Interviewer: The target is a YdhG-like domain-containing protein from Lactobacillaceae: MPSRVKVTDTNDYINKAAIAAQPILSTLAQLITSELLDFTAKIKWNLPFYEHDKQYVSIAAYQAHVSLSISADLDDATLTAAKTAGYATGQKRLNIGLDQPVPVALVRQVLQLIA

The starting nanobody, numbered sequentially along the chain, is: QVQLVETGGGLVQAGGSLRLSCAASGRTISGFYMAWFRQAPGTEREFVALITSGGSTEYADSVKGRFVISRDNDKNMAYLQMNSLKSEDTAIYYCGADERGLADLASIPIGYDYWGQGTQVTVSS

Computed backbone of the complex, before any changes:
């Protein structure tokens, strides 16, 4: 598999990401650290991870979006809120297009699922 | 939302074969990356095989030449044919799916958004 340039920490990952993704990644990192005080930052699979016990959250930049991924399934209320606000989701992910603002309230709601 | 259900696991003697099936529902998987992972007790979930939306395949070195991943988009299914089974193949096998495959994440668990509940494969000596 071709691999991305190796990163040493979250700031390094953000600085090496596409310019359009950097502000989204930075905002997500700030929200994670402010909402999940007991989580420890590390690099896992060359991505930023934040872990506490068996729970985790990670951020990843894709070509057209940034994903916020958590260790639990998104619940029905969160899926509905994302759809209403115009953000794509997966089973454990909130996706933020590179042309979309970071939906701060929705991000906090997602993070609370593992807090 | 996509739901995945694995079937076809069981007890088999070393040297034998099993065919695992992954039935998808909720949405068509024709555009998805599909993969099989496995997990033995006390270990992390380990990559086994993947098949891209275009049909390209990749395998872990430990199964290359013995396992074959395939898909049937008309039936919304993915399969894992496992031949020449060994005791170290004993694990719970999980089917994963991802709509927006990122190639450098395709062989690790975080690269897949949807998962089934797993099916047990036990290989006796």

Designer: All structures and binding outcomes here are computed predictions, and none is an experimental measurement.

Interviewer: The first round makes R100N and G101I in the binder's CDR3 loop. R100 lies against target H65, while G101 has no steady contact. What happens?

Designer: The pair is predicted to improve binding greatly and becomes the parent sequence. N100 touches target Y62 as well as H65, and binder Q1 gains hydrogen bonds to target T89 and G90, though binder P109 leaves target W45. I101 makes no steady contact. Replacing glycine may stiffen the loop, but neither substitution is tested alone.

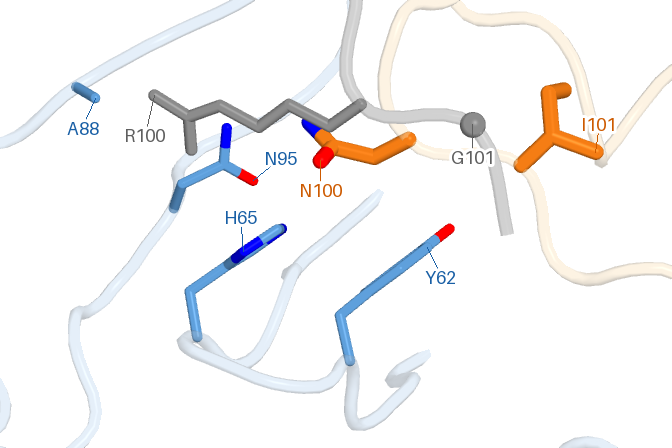
R100N and G101I near target Y62 and H65, with old side chains gray, new ones orange and target residues blue. The close-ups each come from a single predicted structure, whose polar contacts are dashed; the text goes by what most predictions agree on, which may be fewer bonds.

Interviewer: Next come I101Q, L105F and Y112S. L105 rests on target L47, and Y112 grazes target R93.

Designer: The variant comes out far behind in the prediction, with no reliable binding arrangement, so the parent stays. Phenylalanine may fit poorly where leucine meets L47, though the other substitutions could be responsible.

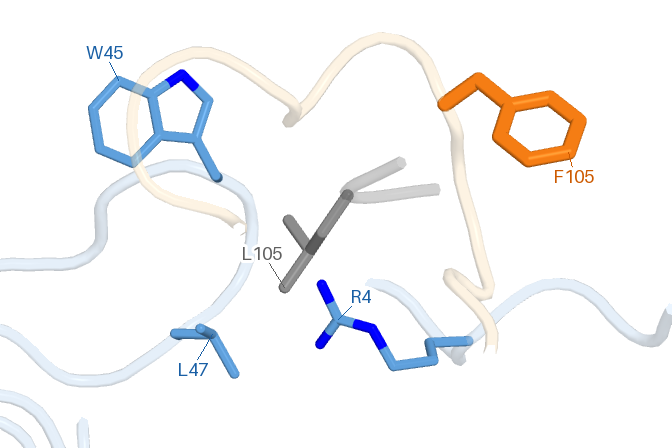
L105F near target W45 and L47, with the variant overlaid on the parent's pose.

Interviewer: What about A103M with Y114H? A103 has no steady partner, and Y114 lies against target G90 and Q91.

Designer: It is far inferior by the score. M103 only brushes target M1, H114 hardly reaches Q91, and binder Q1 loses its bond to G90. The smaller, more polar ring probably covers this target loop less well.

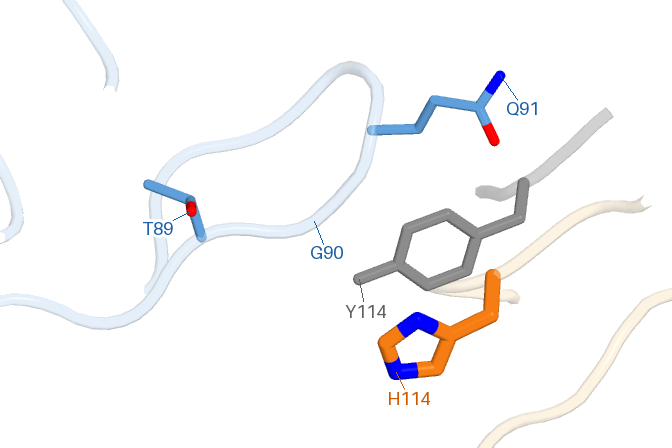
Y114H beside target T89, G90 and Q91.

Interviewer: And Y114T, at that same contact, with L105M at the contact with target L47?

Designer: The predicted effect is strongly negative. The binder shifts, M105 moves to target A60 and Y62, and T114 barely meets Q91. Salt bridges appear from binder E44 to target K44 and binder D113 to target R93, but apparently cannot make up for the displaced packing.

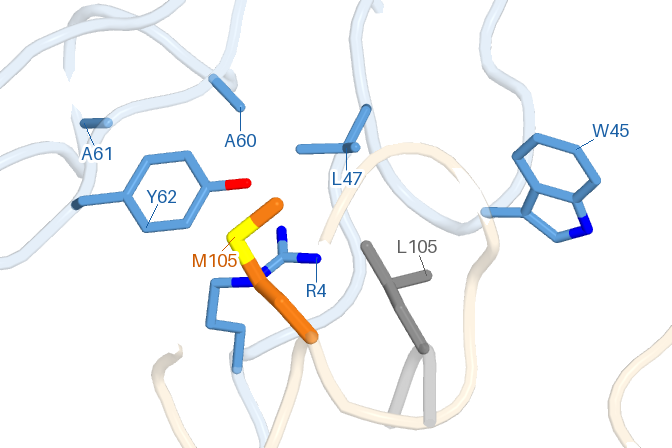
L105M among target W45, L47, A60 and Y62.

Interviewer: Suppose Y112K and Y114L replace the tyrosines that graze target R93 and cover target G90 and Q91.

Designer: That is predicted to impair binding severely, and no dependable pose emerges. Lysine would bring positive charge near R93, and leucine lacks tyrosine's flat face. Either could matter.

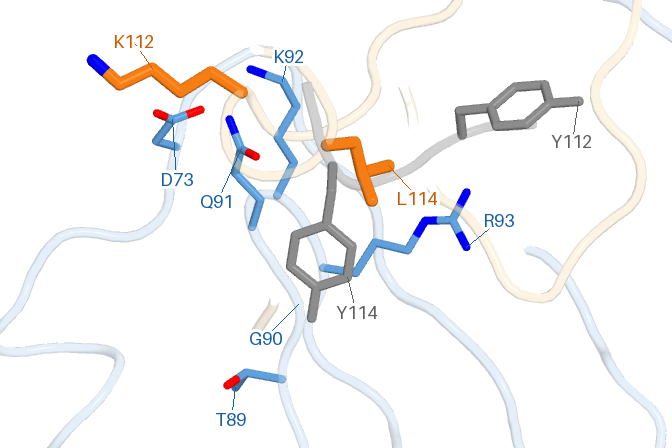
Y114L and Y112K near target G90, Q91 and R93, overlaid on the parent's pose.

Interviewer: The next round tries E99D and I108T. E99 has no steady contact, and I108 sits on target W45.

Designer: This comes out ahead in the prediction and is the new parent sequence. T108 keeps the W45 contact, and D99 has no steady partner. Binder P109 returns to W45, binder I110 adds target L47, and binder E44 pairs with target K44, while Q1's hydrogen bonds and N100's contact with H65 go. Threonine, branched like isoleucine but smaller, may let the loop settle around W45, although D99 could contribute.

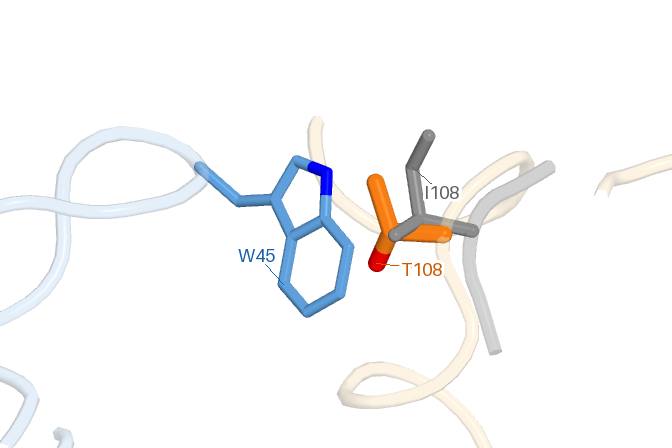
I108T against target W45.

Interviewer: Then P109D, I110V and G111I? P109 touches target W45, I110 contacts W45, L47 and F49, and the backbones of I110 and G111 hydrogen-bond to target R93.

Designer: The design is far inferior by the score and has no convincing pose. Proline and glycine may set a loop shape that presents I110 to the hydrophobic patch, and these substitutions disturb both shape and packing.

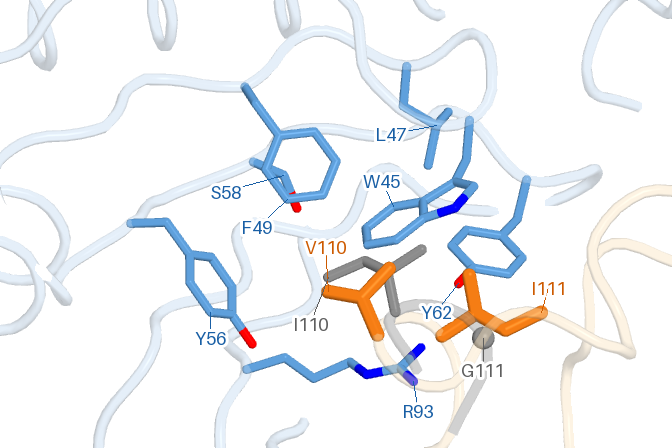
I110V and G111I near target W45, L47, F49 and R93.

Interviewer: Consider L102A, L105F and D113Y. The leucines touch target Y62 and L47, respectively. D113 lies against target G90, Q91 and R93 and hydrogen-bonds to the backbone of Q91 and K92.

Designer: It falls far behind in the prediction, with no trustworthy placement. Alanine offers Y62 little surface, and tyrosine is unlikely to reproduce the compact aspartate's bonds, but their effects cannot be separated from L105F.

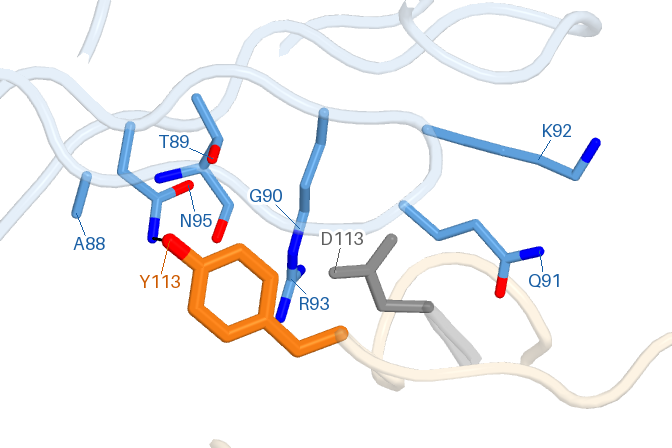
D113Y beside target G90, Q91, K92 and R93.

Interviewer: How do L102V and I110G fare, at the contacts with target Y62 and the W45, L47 and F49 patch?

Designer: They are predicted to impair binding greatly, leaving the pose uncertain. Glycine removes the side chain that fills the patch and loosens the backbone, a plausible cause alongside the shortening at 102.

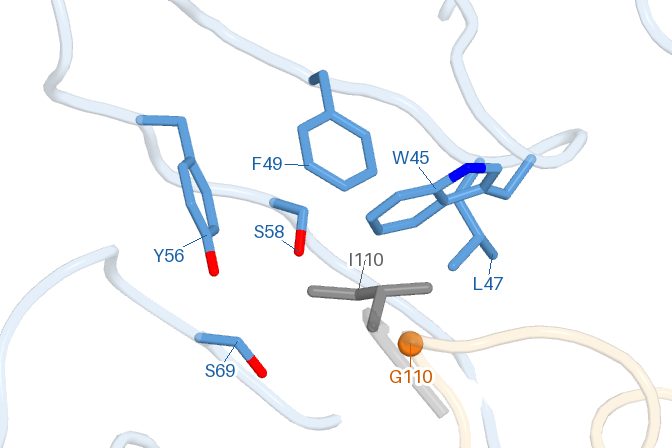
I110G facing target W45, L47 and F49.

Interviewer: Now D98Q and Y112M. D98 forms a salt bridge with target R93, which Y112 only skims.

Designer: The predicted effect is negative, so the parent stands. Q98 has no steady contact, M112 still skims R93, and binder G111 loses its bond to that arginine. Binder N100 gains target Y62 and H65, but losing the negative charge probably costs more.

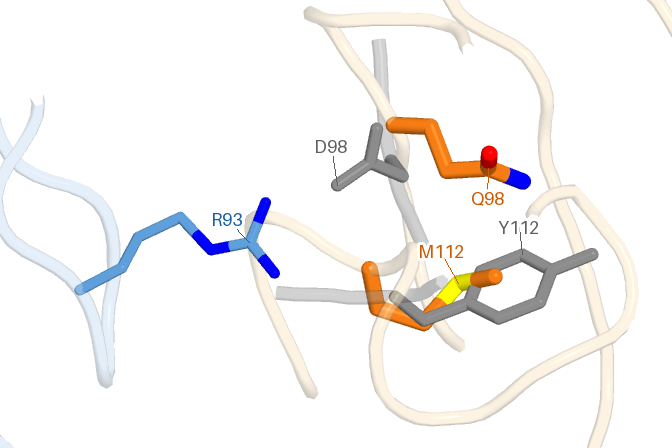
Y112M and D98Q around target R93.

Interviewer: What of A103L, D104E and S107H? In the current parent, D104 just brushes target S3 and R4, and the other two have no steady contacts.

Designer: This set is superior by the score and is carried forward. E104 lies against R4 and forms a salt bridge, while L103 and H107 find no steady partners. Glutamate's extra methylene plausibly brings the charge within reach, though it is not tested alone.

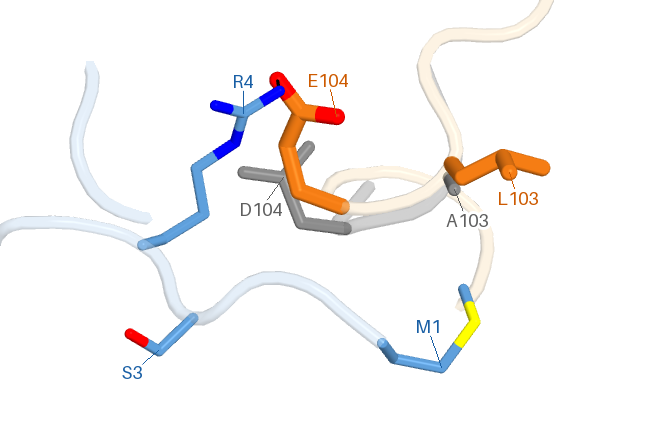
D104E and A103L near target M1, S3 and R4.

Interviewer: And E104K with T108G, changing that partner of target R4 and the threonine on target W45?

Designer: The predicted effect is large and negative, with no credible pose. Lysine would repel R4, and glycine leaves no side chain for W45.

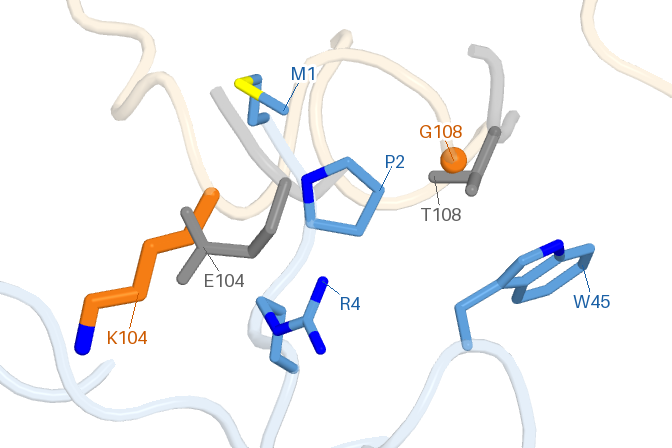
E104K and T108G near target R4 and W45.

Interviewer: Take D98W, P109V and Y114H, whose parent residues meet target R93, W45 and the G90–Q91 stretch, respectively.

Designer: It comes out far behind in the prediction. V109 keeps W45, but W98 merely grazes target Y62 and H114 barely reaches Q91. Binder D113 takes up a salt bridge with R93 while its side chain loses its bonds to the Q91 and K92 backbone. This suggests that moving the salt bridge does not replace the original network.

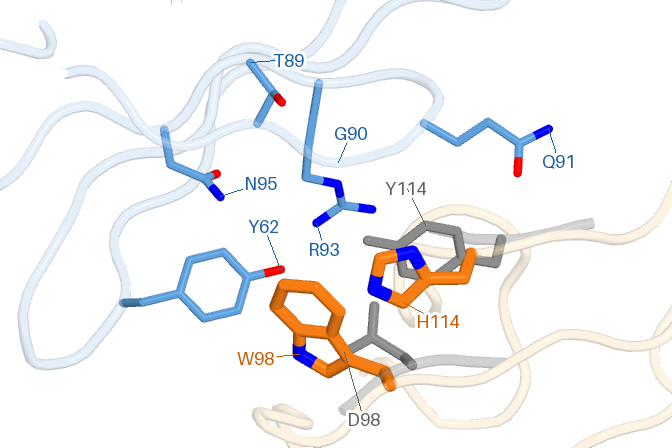
Y114H and D98W near target Y62, G90, Q91 and R93.

Interviewer: What about L105G and Y112K, at the contact with target L47 and the light touch on target R93?

Designer: The variant is much inferior by the score and cannot be placed with confidence. Lost hydrophobic packing and like-charge repulsion are both reasonable explanations.

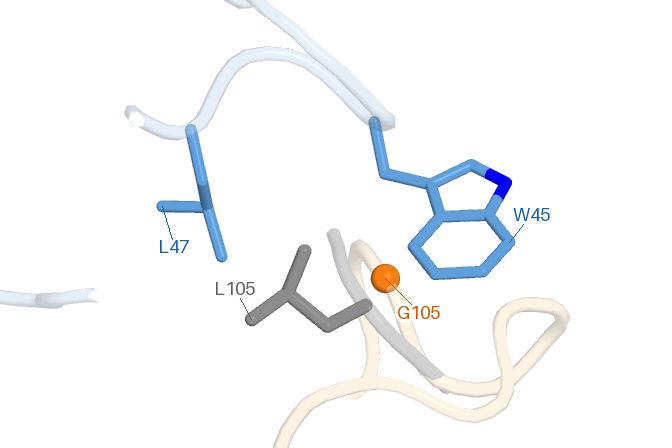
L105G near target W45 and L47, overlaid on the parent's pose.

Interviewer: L102V and I110V each remove one carbon, from the residues on target Y62 and the hydrophobic patch. What follows?

Designer: They are predicted to impair binding sharply. V102 keeps Y62, and V110 keeps W45 and F49 but loses L47. The backbone bonds from binder 110 and 111 to target R93 also disappear. Close packing may be what holds that backbone in position.

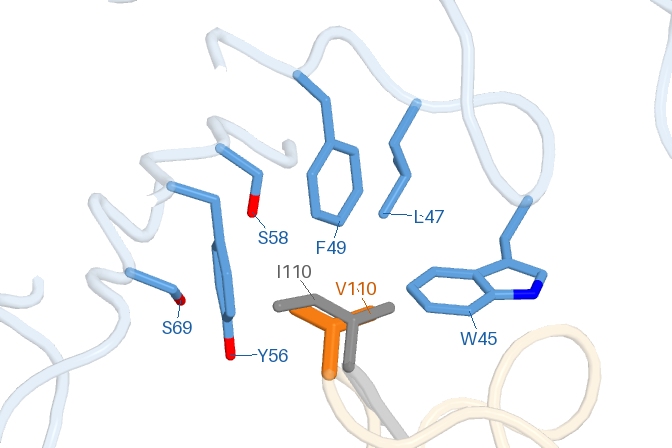
I110V facing target W45, L47 and F49.

Interviewer: And L102I, T108Q and D113L? The parent residues contact target Y62, W45 and the loop around Q91, respectively.

Designer: The predicted effect is heavily negative. I102 and Q108 keep their partners, and L113 touches G90 and R93 but cannot make aspartate's hydrogen bonds, a likely cost. Binder E44's salt bridge, P109's contact with W45 and I110's with L47 also go.

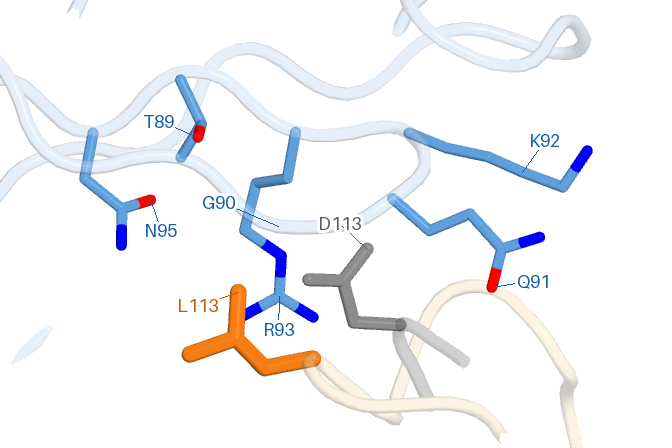
D113L beside target G90, Q91, K92 and R93.

Interviewer: Which design is best overall?

Designer: The one carrying E99D, R100N, G101I, A103L, D104E, S107H and I108T. It is far ahead of the start in the prediction, with a confidently modelled interface: QVQLVETGGGLVQAGGSLRLSCAASGRTISGFYMAWFRQAPGTEREFVALITSGGSTEYADSVKGRFVISRDNDKNMAYLQMNSLKSEDTAIYYCGADDNILLELAHTPIGYDYWGQGTQVTVSS

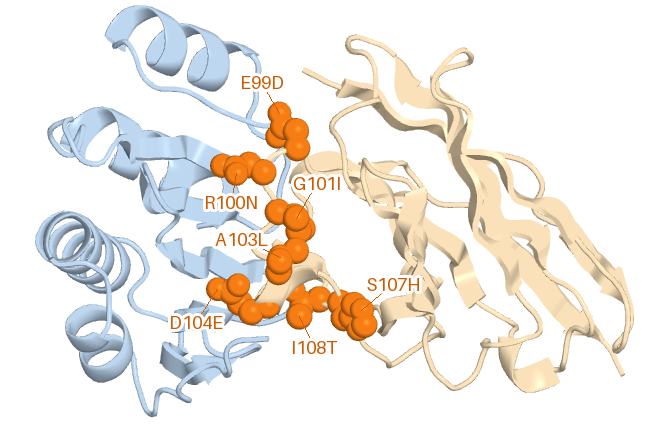
The final complex, with the target pale blue, the binder pale orange and the changed side chains as orange spheres.

Interviewer: So what does this target want from a binder?

Designer: The predictions favor a CDR3 that combines close hydrophobic packing with well-placed acids. Binder I110 fills the patch of target W45, L47 and F49, flanked by T108 and P109 on W45 and L105 on L47, while L102 meets target Y62. Acidic side chains at binder 44, 98 and 104 pair with target K44, R93 and R4, respectively.

The backbone of binder I110 and G111 bonds to target R93. Along the target's G90–K92 loop, the predictions favor aspartate at binder 113 for hydrogen bonding and tyrosine at 114 for packing, supported by framework W115.

They disfavor resizing or reshaping the leucines at 102 and 105, shortening I110, replacing Y114, removing the CDR3 acids at 98, 104 or 113, and putting lysine near the target's arginines. Because every round combines substitutions, each single-position preference remains an inference.